# Reading a minibinder interface, mutation by mutation

The starting design is an 81-residue minibinder with three helices, set against an HTH hxlR-type domain-containing protein from Rhodobium.

Target: MHCNCPVTTTLEILGGRWKPIILYCLQDGPVRFNALKRMIPGITQRMLTLSLRELETDGLILRHVREVVPPHVDYAMSPLGDSLRPVLHAMNEWGAYYRTQTTPQKARSDAA

Starting binder: GLEDFDFSPLEDYAKILLKRIEENGGSEETRKKLAAALKQVIEWLNNEDDDDDDDDDDDAAALAIYRMFHDIYDELYKARQ

In silico complex, binder last:
């Protein structure tokens, strides 16, 4: 039996490159699918579709489908998803801090 | 490009078109087109052989499927006229 500490749950839920970024984008209210894609450079339609499906399955976002053609689908943070705000902000703040520690003036080792 | 479409998840588009056919009917040709488009969505989502090197092909495939759905919608609309 390995460690069953709650950090493992957080890592499993926020796993993957895109899920924390998607949640960060949804903090200011509902966002259309195509707007999310535009907000996240490098994400493909497939990766966005799969990531949103997993986030919805885990109860972190709500999906609202307007039954028009073509359909309009909005995504918003659920109440459970909203409770992640301090975590998302901490991740962002630590990332910014880390960059100042590895790049005091202007970094050339930055993956950019 | 992709900015020409008001994109939504492809599965939701497919479900709405299927619901429209079930409620209002559709030609055999239109039903075959929807079945083919649905097969492409499934293959697109389940592409396990994807290399890391081509994000443009993924979005081009998605756009192609959106165009198939749009054509199906137009046929269903015209059939009701």
């Amino acid at each position: 039996m390995h460690c069953n500490c709650p950090v493992t749950t957080t890592l499993e839920i926020l796993g993957g490159r895109w899920k924390p970024i998607i949640l960060y984008c949804l903090q200011d209210g509902p966002v259309r699918f195509n707007a999310l894609k535009r907000m996240i450079p490098g994400i493909t339609q497939r990766m966005l579709t799969l990531s949103l499906r997993e986030l919805e399955t885990d109860g972190l976002i709500l999906r609202h489908v307007r039954e028009v053609v073509p359909p309009h689908v909005d995504y918003a943070m659920s109440p459970l998803g909203d409770s992640l705000r301090p975590v998302l902000h901490a991740m962002n703040e630590w990332g910014a801090y880390y960059r100042t520690q590895t790049t005091p003036q202007k970094a050339r080792s930055d993956a950019a | 490009g992709l900015e020409d479409f008001d994109f939504s998840p492809l599965e939701d588009y497919a479900k709405i078109l299927l619901k429209r056919i079930e409620e209002n009917g559709g030609s055999e040709e239109t039903r075959k087109k929807l079945a083919a488009a649905l097969k492409q969505v499934i293959e697109w989502l389940n592409n396990e052989d994807d290399d890391d090197d081509d994000d443009d092909d993924d979005d081009a495939a998605a756009l192609a499927i959106y165009r198939m759905f749009h054509d199906i919608y137009d046929e269903l609309y015209k059939a009701r006229q």

The binder's opening loop and first helix lie along the target's V69, P70, P71 and V73, flanked by salt bridges from binder D6, E11 and D12 to target R32, R53 and R63. Its other two helices meet the target around T44, Q45 and R46.

All structures and effects here come from computational prediction, and none has been confirmed by experiment. Each step mutates the best design so far, called the parent.

## Step 1

What do D4N, S8G, P9A and N47G do together?

Prediction: A large gain, and this design becomes the parent. In the opening loop, G8 hydrogen-bonds through its backbone to target R63, where serine engaged P71. A9 rests on target P71 and V73, where proline met F33 and V73. N4 only grazes the target, while G47 adds a backbone hydrogen bond to target R46. Smaller residues may let the loop settle closer, but no mutation is tested alone.

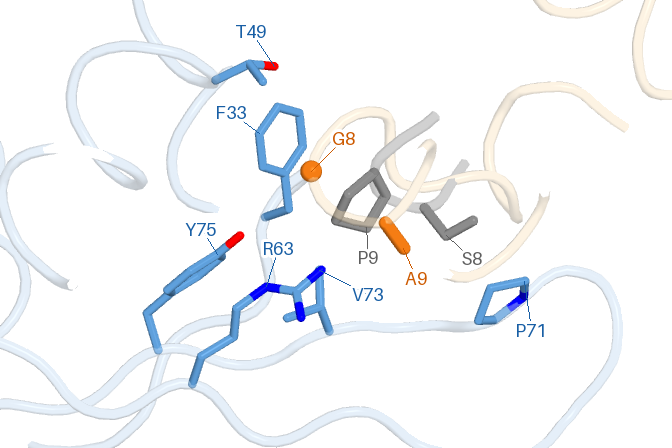
S8G and P9A near target R63, P71 and V73, with the old binder laid onto the new pose, old side chains gray, new ones orange and target residues blue. These views use one predicted model apiece and draw its polar contacts as dashes; the text goes by what most predictions agree on, which may be fewer bonds.

## Step 2

How does the parent respond to N4Q, Y13W, W44T and D58Y?

Prediction: The variant underperforms in silico. In helix 1, W13 keeps target V69 and P71 but loses P70. In helix 2, T44 gives up tryptophan's packing on target Q45 and R46. Binder Y58 trades a hydrogen bond with the target's Q45 backbone for one with T49, and Q4 remains peripheral. Lost packing is a plausible cause.

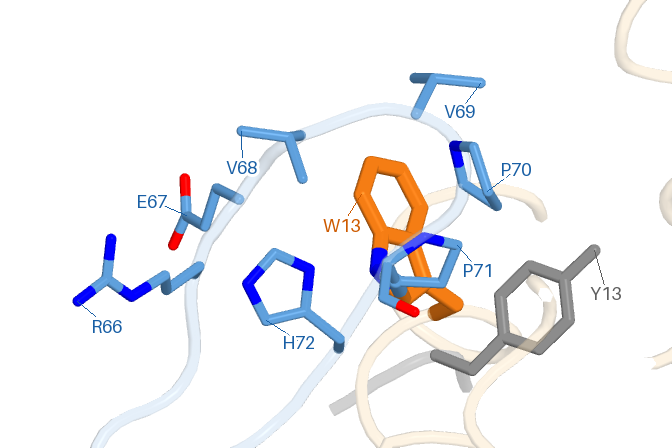
Y13W beside target V69, P70 and P71.

## Step 3

What follows from F7D, D12H, D59E and A62S?

Prediction: A large loss, with no reliable pose to inspect. In the parent, binder D12 pairs with target R63, while F7 and A62 rest against target Q45. Removing the charge at 12 and the ring at 7 could both be costly.

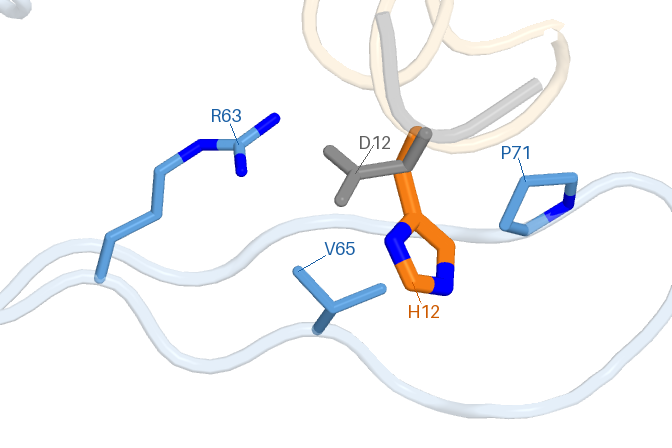
D12H with target R63, V65 and P71.

## Step 4

How do F7I, G47W, D55H and D58Y fare?

Prediction: They are computed to be strongly unfavorable. Binder I7 packs against target F33 instead of Q45, W47 loses glycine's bond to target R46, and H55 barely reaches the target. Y58 leans on target R46, abandoning aspartate's contacts with T44 and Q45. The hold around Q45 appears to unravel.

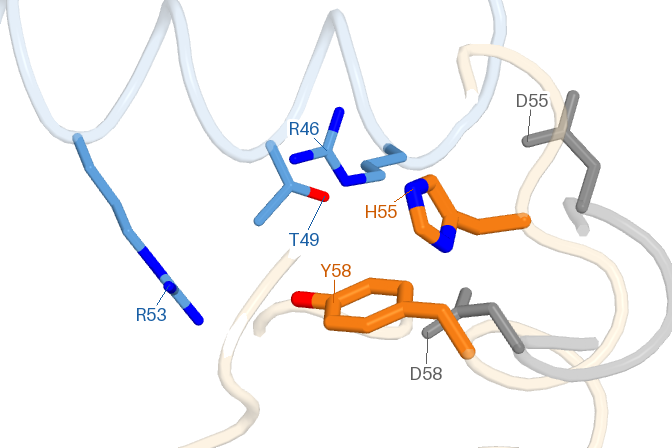
D58Y and D55H near target R46, T49 and R53, with the old binder laid onto the new pose.

## Step 5

What happens with A9K and A62K?

Prediction: The design is expected to bind far more weakly, and no dependable pose emerges. In the parent, A9 lies against target P71 and V73, and A62 against Q45. Long, positive side chains may fit poorly in these close quarters on an arginine-rich target.

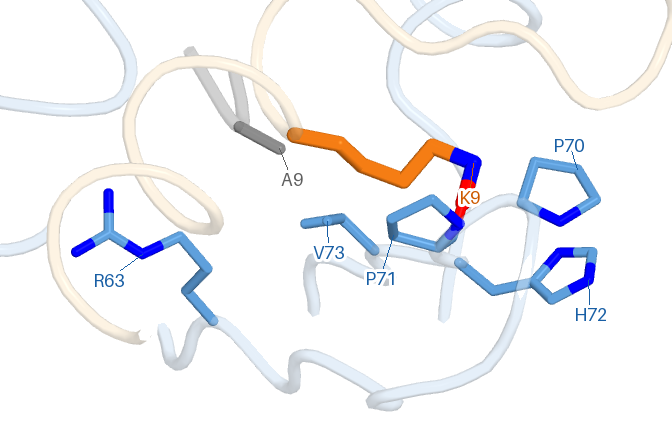
A9K beside target R63, P71 and V73.

## Step 6

What does N4D do alone?

Prediction: Essentially no change, so the parent stays. Either residue only brushes the target near R32 and H72. This mutation reverses D4N, suggesting that the gain in step 1 comes from the other three.

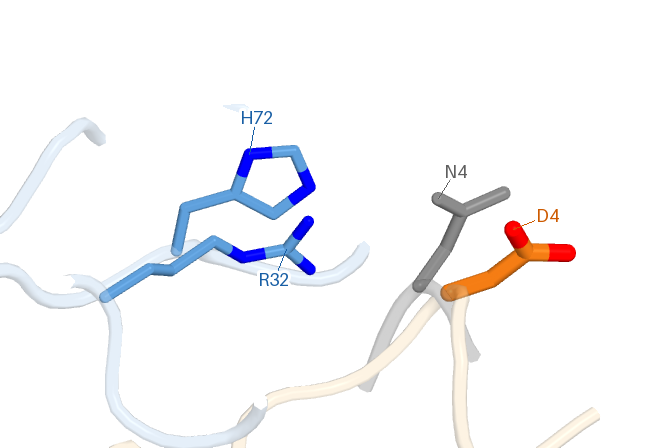
N4D near target R32 and H72.

## Step 7

Where do N4K, A9V, L45A and A62G lead?

Prediction: To a large loss, without a trustworthy pose. The parent's L45, in helix 2, packs against target T49 and L50, and alanine would offer less nonpolar surface. Position 9 also grows, 62 loses its methyl, and 4 turns positive near target R32. Their effects cannot be separated.

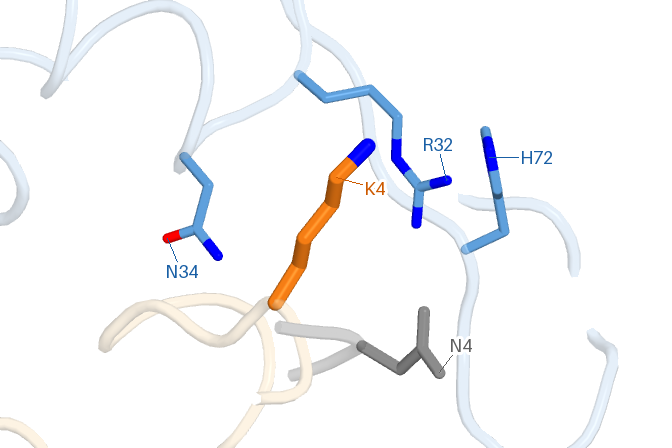
N4K near target R32, N34 and H72.

## Step 8

What is the effect of F7Y?

Prediction: It outperforms the parent in silico and is carried forward. Both rings pack on target Q45. Binder F5 gains contact with target P71, while G47 loses its bond to R46. The hydroxyl may suit the polar surroundings, although no new hydrogen bond appears to explain the gain.

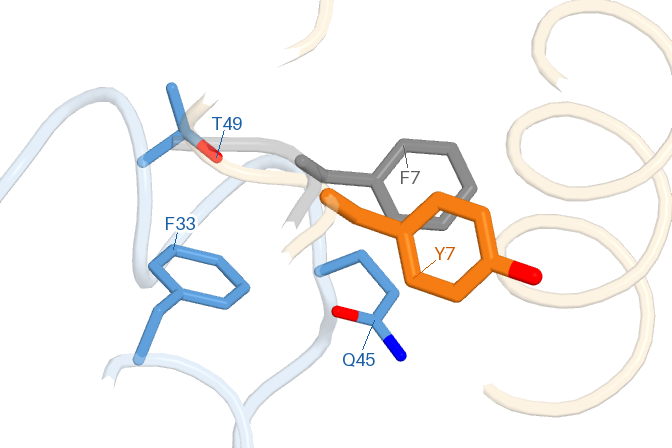
F7Y among target F33, Q45 and T49.

## Step 9

How does the design take R20A with L45F?

Prediction: The pair is computed to be very unfavorable. Binder position 20 has no lasting target contact either way. F45 keeps the backbone bond to target R46 and the packing on L50, but meets R53 instead of T49. Binder A9 also loses target V73. The larger ring may shift the binder, though R20A could act through the fold.

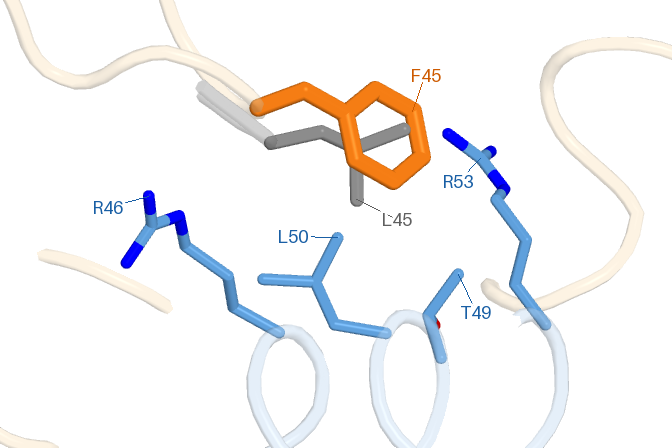
L45F with target R46, T49, L50 and R53.

## Step 10

What comes of Y7F and A9M?

Prediction: A large loss. Y7F undoes step 8, and M9 lies on target P70 and P71, leaving V73. Binder F5 loses both target prolines, and D6 loses its bond to the target's N34 backbone. Methionine seems to take the place of F5.

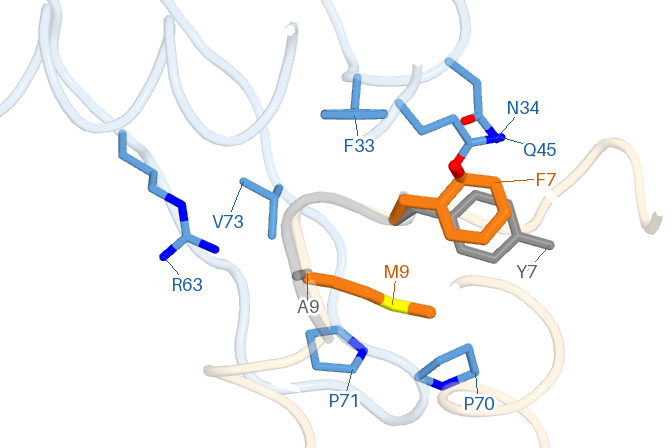
A9M and Y7F near target F33, Q45, P70, P71 and V73.

## Step 11

What does A9E do by itself?

Prediction: It is expected to bind much more weakly. Glutamate keeps target P71 and V73, adding a salt bridge to R32 and a hydrogen bond to the V73 backbone. However, binder F5 again leaves target P70 and P71. The added contacts apparently cannot repay the disruption: along with the lysine, valine and methionine variants, this suggests that position 9 needs to stay small.

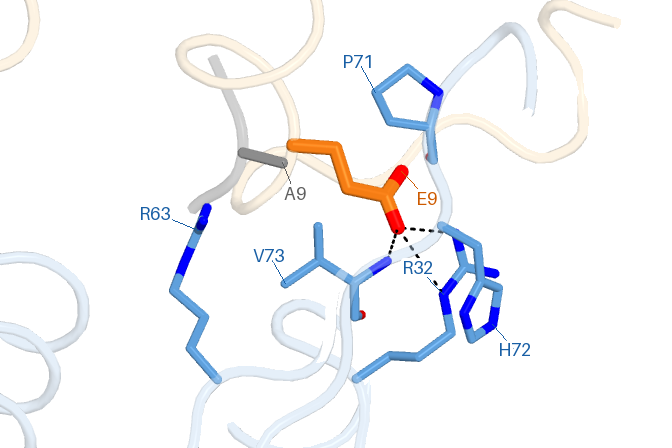
A9E beside target R32, P71, H72 and V73.

## Step 12

How do Y7W and D55N compare with the parent?

Prediction: They underperform by a wide margin in silico. In helix 3, neutral N55 loses the salt bridge that D55 now makes with target K37. W7 touches target F33 as well as Q45, while neighboring binder D6 loses F33 and the N34 backbone. Lost charge, added bulk or both may be responsible.

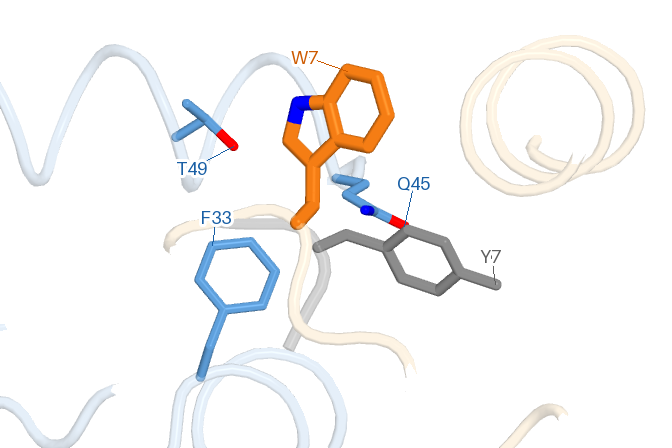
Y7W with target F33, Q45 and T49.

## Step 13

What results from L2P and D55E?

Prediction: A gain, making this the new parent. Binder position 2 stays clear of the target, and E55 keeps the salt bridge to target K37. Glutamate might reach the lysine more easily, or proline might stiffen the opening loop. The contacts do not settle which.

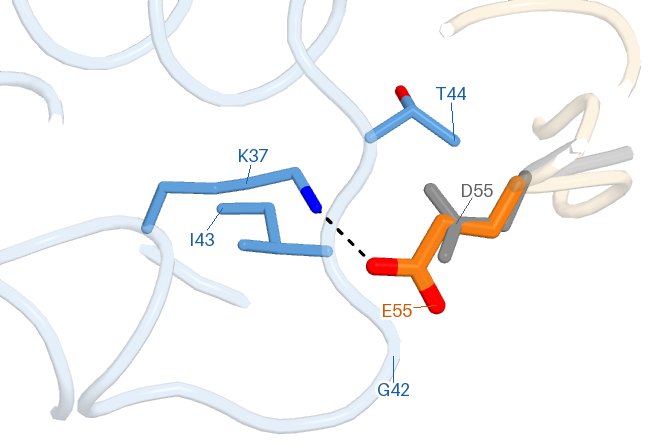
D55E near target K37 and T44.

## Step 14

What does F5Y change?

Prediction: The mutation is computed to be unfavorable. Phenylalanine packs against target P70 and P71, whereas Y5 leaves them and makes a backbone hydrogen bond to N34. Binder N4 and D6 lose bonds to target R32 and N34, respectively. A hydroxyl probably suits this nonpolar proline surface poorly.

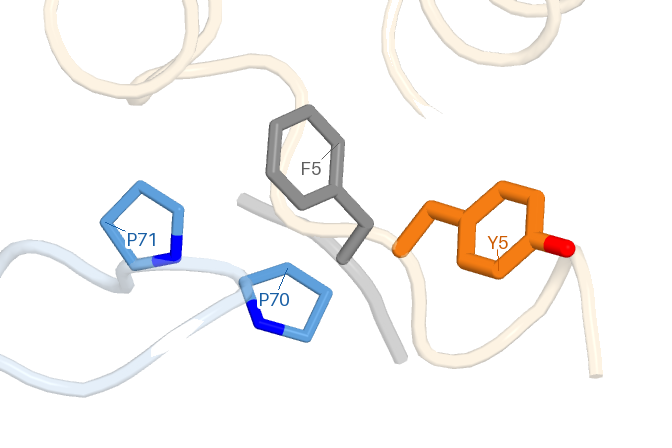
F5Y beside target P70 and P71.

## Step 15

What about Y7L, E11Q, I16M and D50L?

Prediction: A large loss. Binder Q11 cannot keep glutamate's salt bridge to target R53. L7 touches target F33 and Q45 but lacks the aromatic ring, M16 adds target V69 to P71, and binder L50 stays off the interface. The missing charge and ring are likely suspects.

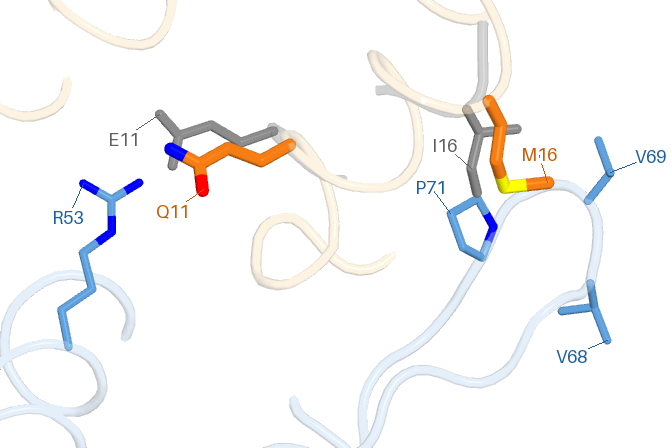
I16M and E11Q near target R53, V69 and P71.

## Step 16

How does F5Y fare alongside G26A?

Prediction: The pair underperforms in silico. Y5 again exchanges the target's prolines for a backbone bond to N34, and binder loop position 26 stays out of contact. The resemblance to step 14 points to F5Y as the cause.

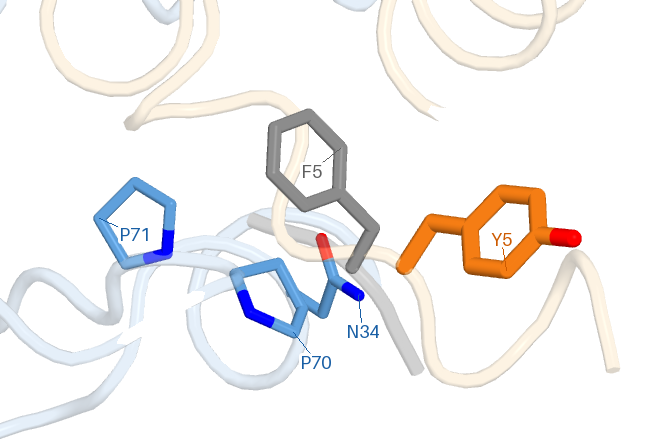
F5Y with target N34, P70 and P71.

## Step 17

What do D6F, A9E, E48K and D58T produce?

Prediction: Much weaker modelled binding. F6 packs on target R32 and P70 but forfeits aspartate's salt bridge to R32 and its bonds to the N34 and V73 backbones. T58 loses the bonds to the target's Q45 and R46 backbones, and K48 stays marginal. E9 reaches target R53 and Y75, but this mutation is already costly alone.

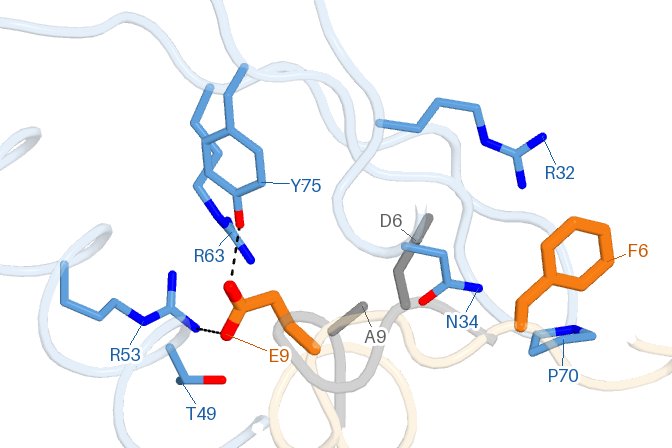
D6F and A9E near target R32, N34, R53 and Y75, with the old binder laid onto the new pose.

## The resulting design

The best design comes from step 13 and carries L2P, D4N, F7Y, S8G, P9A, N47G and D55E. It far outperforms the start in silico, and its interface is predicted with confidence.

Final binder: GPENFDYGALEDYAKILLKRIEENGGSEETRKKLAAALKQVIEWLNGEDDDDDDEDDDDAAALAIYRMFHDIYDELYKARQ

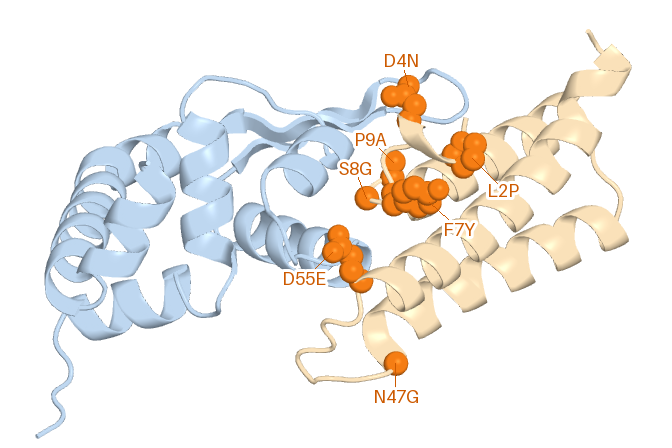
The whole final complex, with the target pale blue, the binder pale orange and side chains that differ from the start as orange spheres.

## What the predictions favor

The clearest preferences lie in the binder's opening loop: phenylalanine at 5 against target P70 and P71, tyrosine at 7 against Q45, and a small alanine at 9 against P71 and V73. Glycine at 8 accompanies the large early gain. Position 4 accepts asparagine or aspartate.

The predictions also favor acidic side chains facing the target's basic ones: binder D6 with R32, E11 with R53, D12 with R63 and E55 with K37. Binder D58 bonds to the target's Q45 and R46 backbones. Packing comes from binder Y13 and I16 at target P71, W44 and A62 at Q45, and L45 at T49 and L50. These assignments are less certain, since they rest on modelled contacts and combined mutations.

The modelled results argue against enlarging position 9, adding a hydroxyl at 5, removing the interface acids or resizing L45. An extra contact can come with a predicted loss when it displaces neighbors that already fit.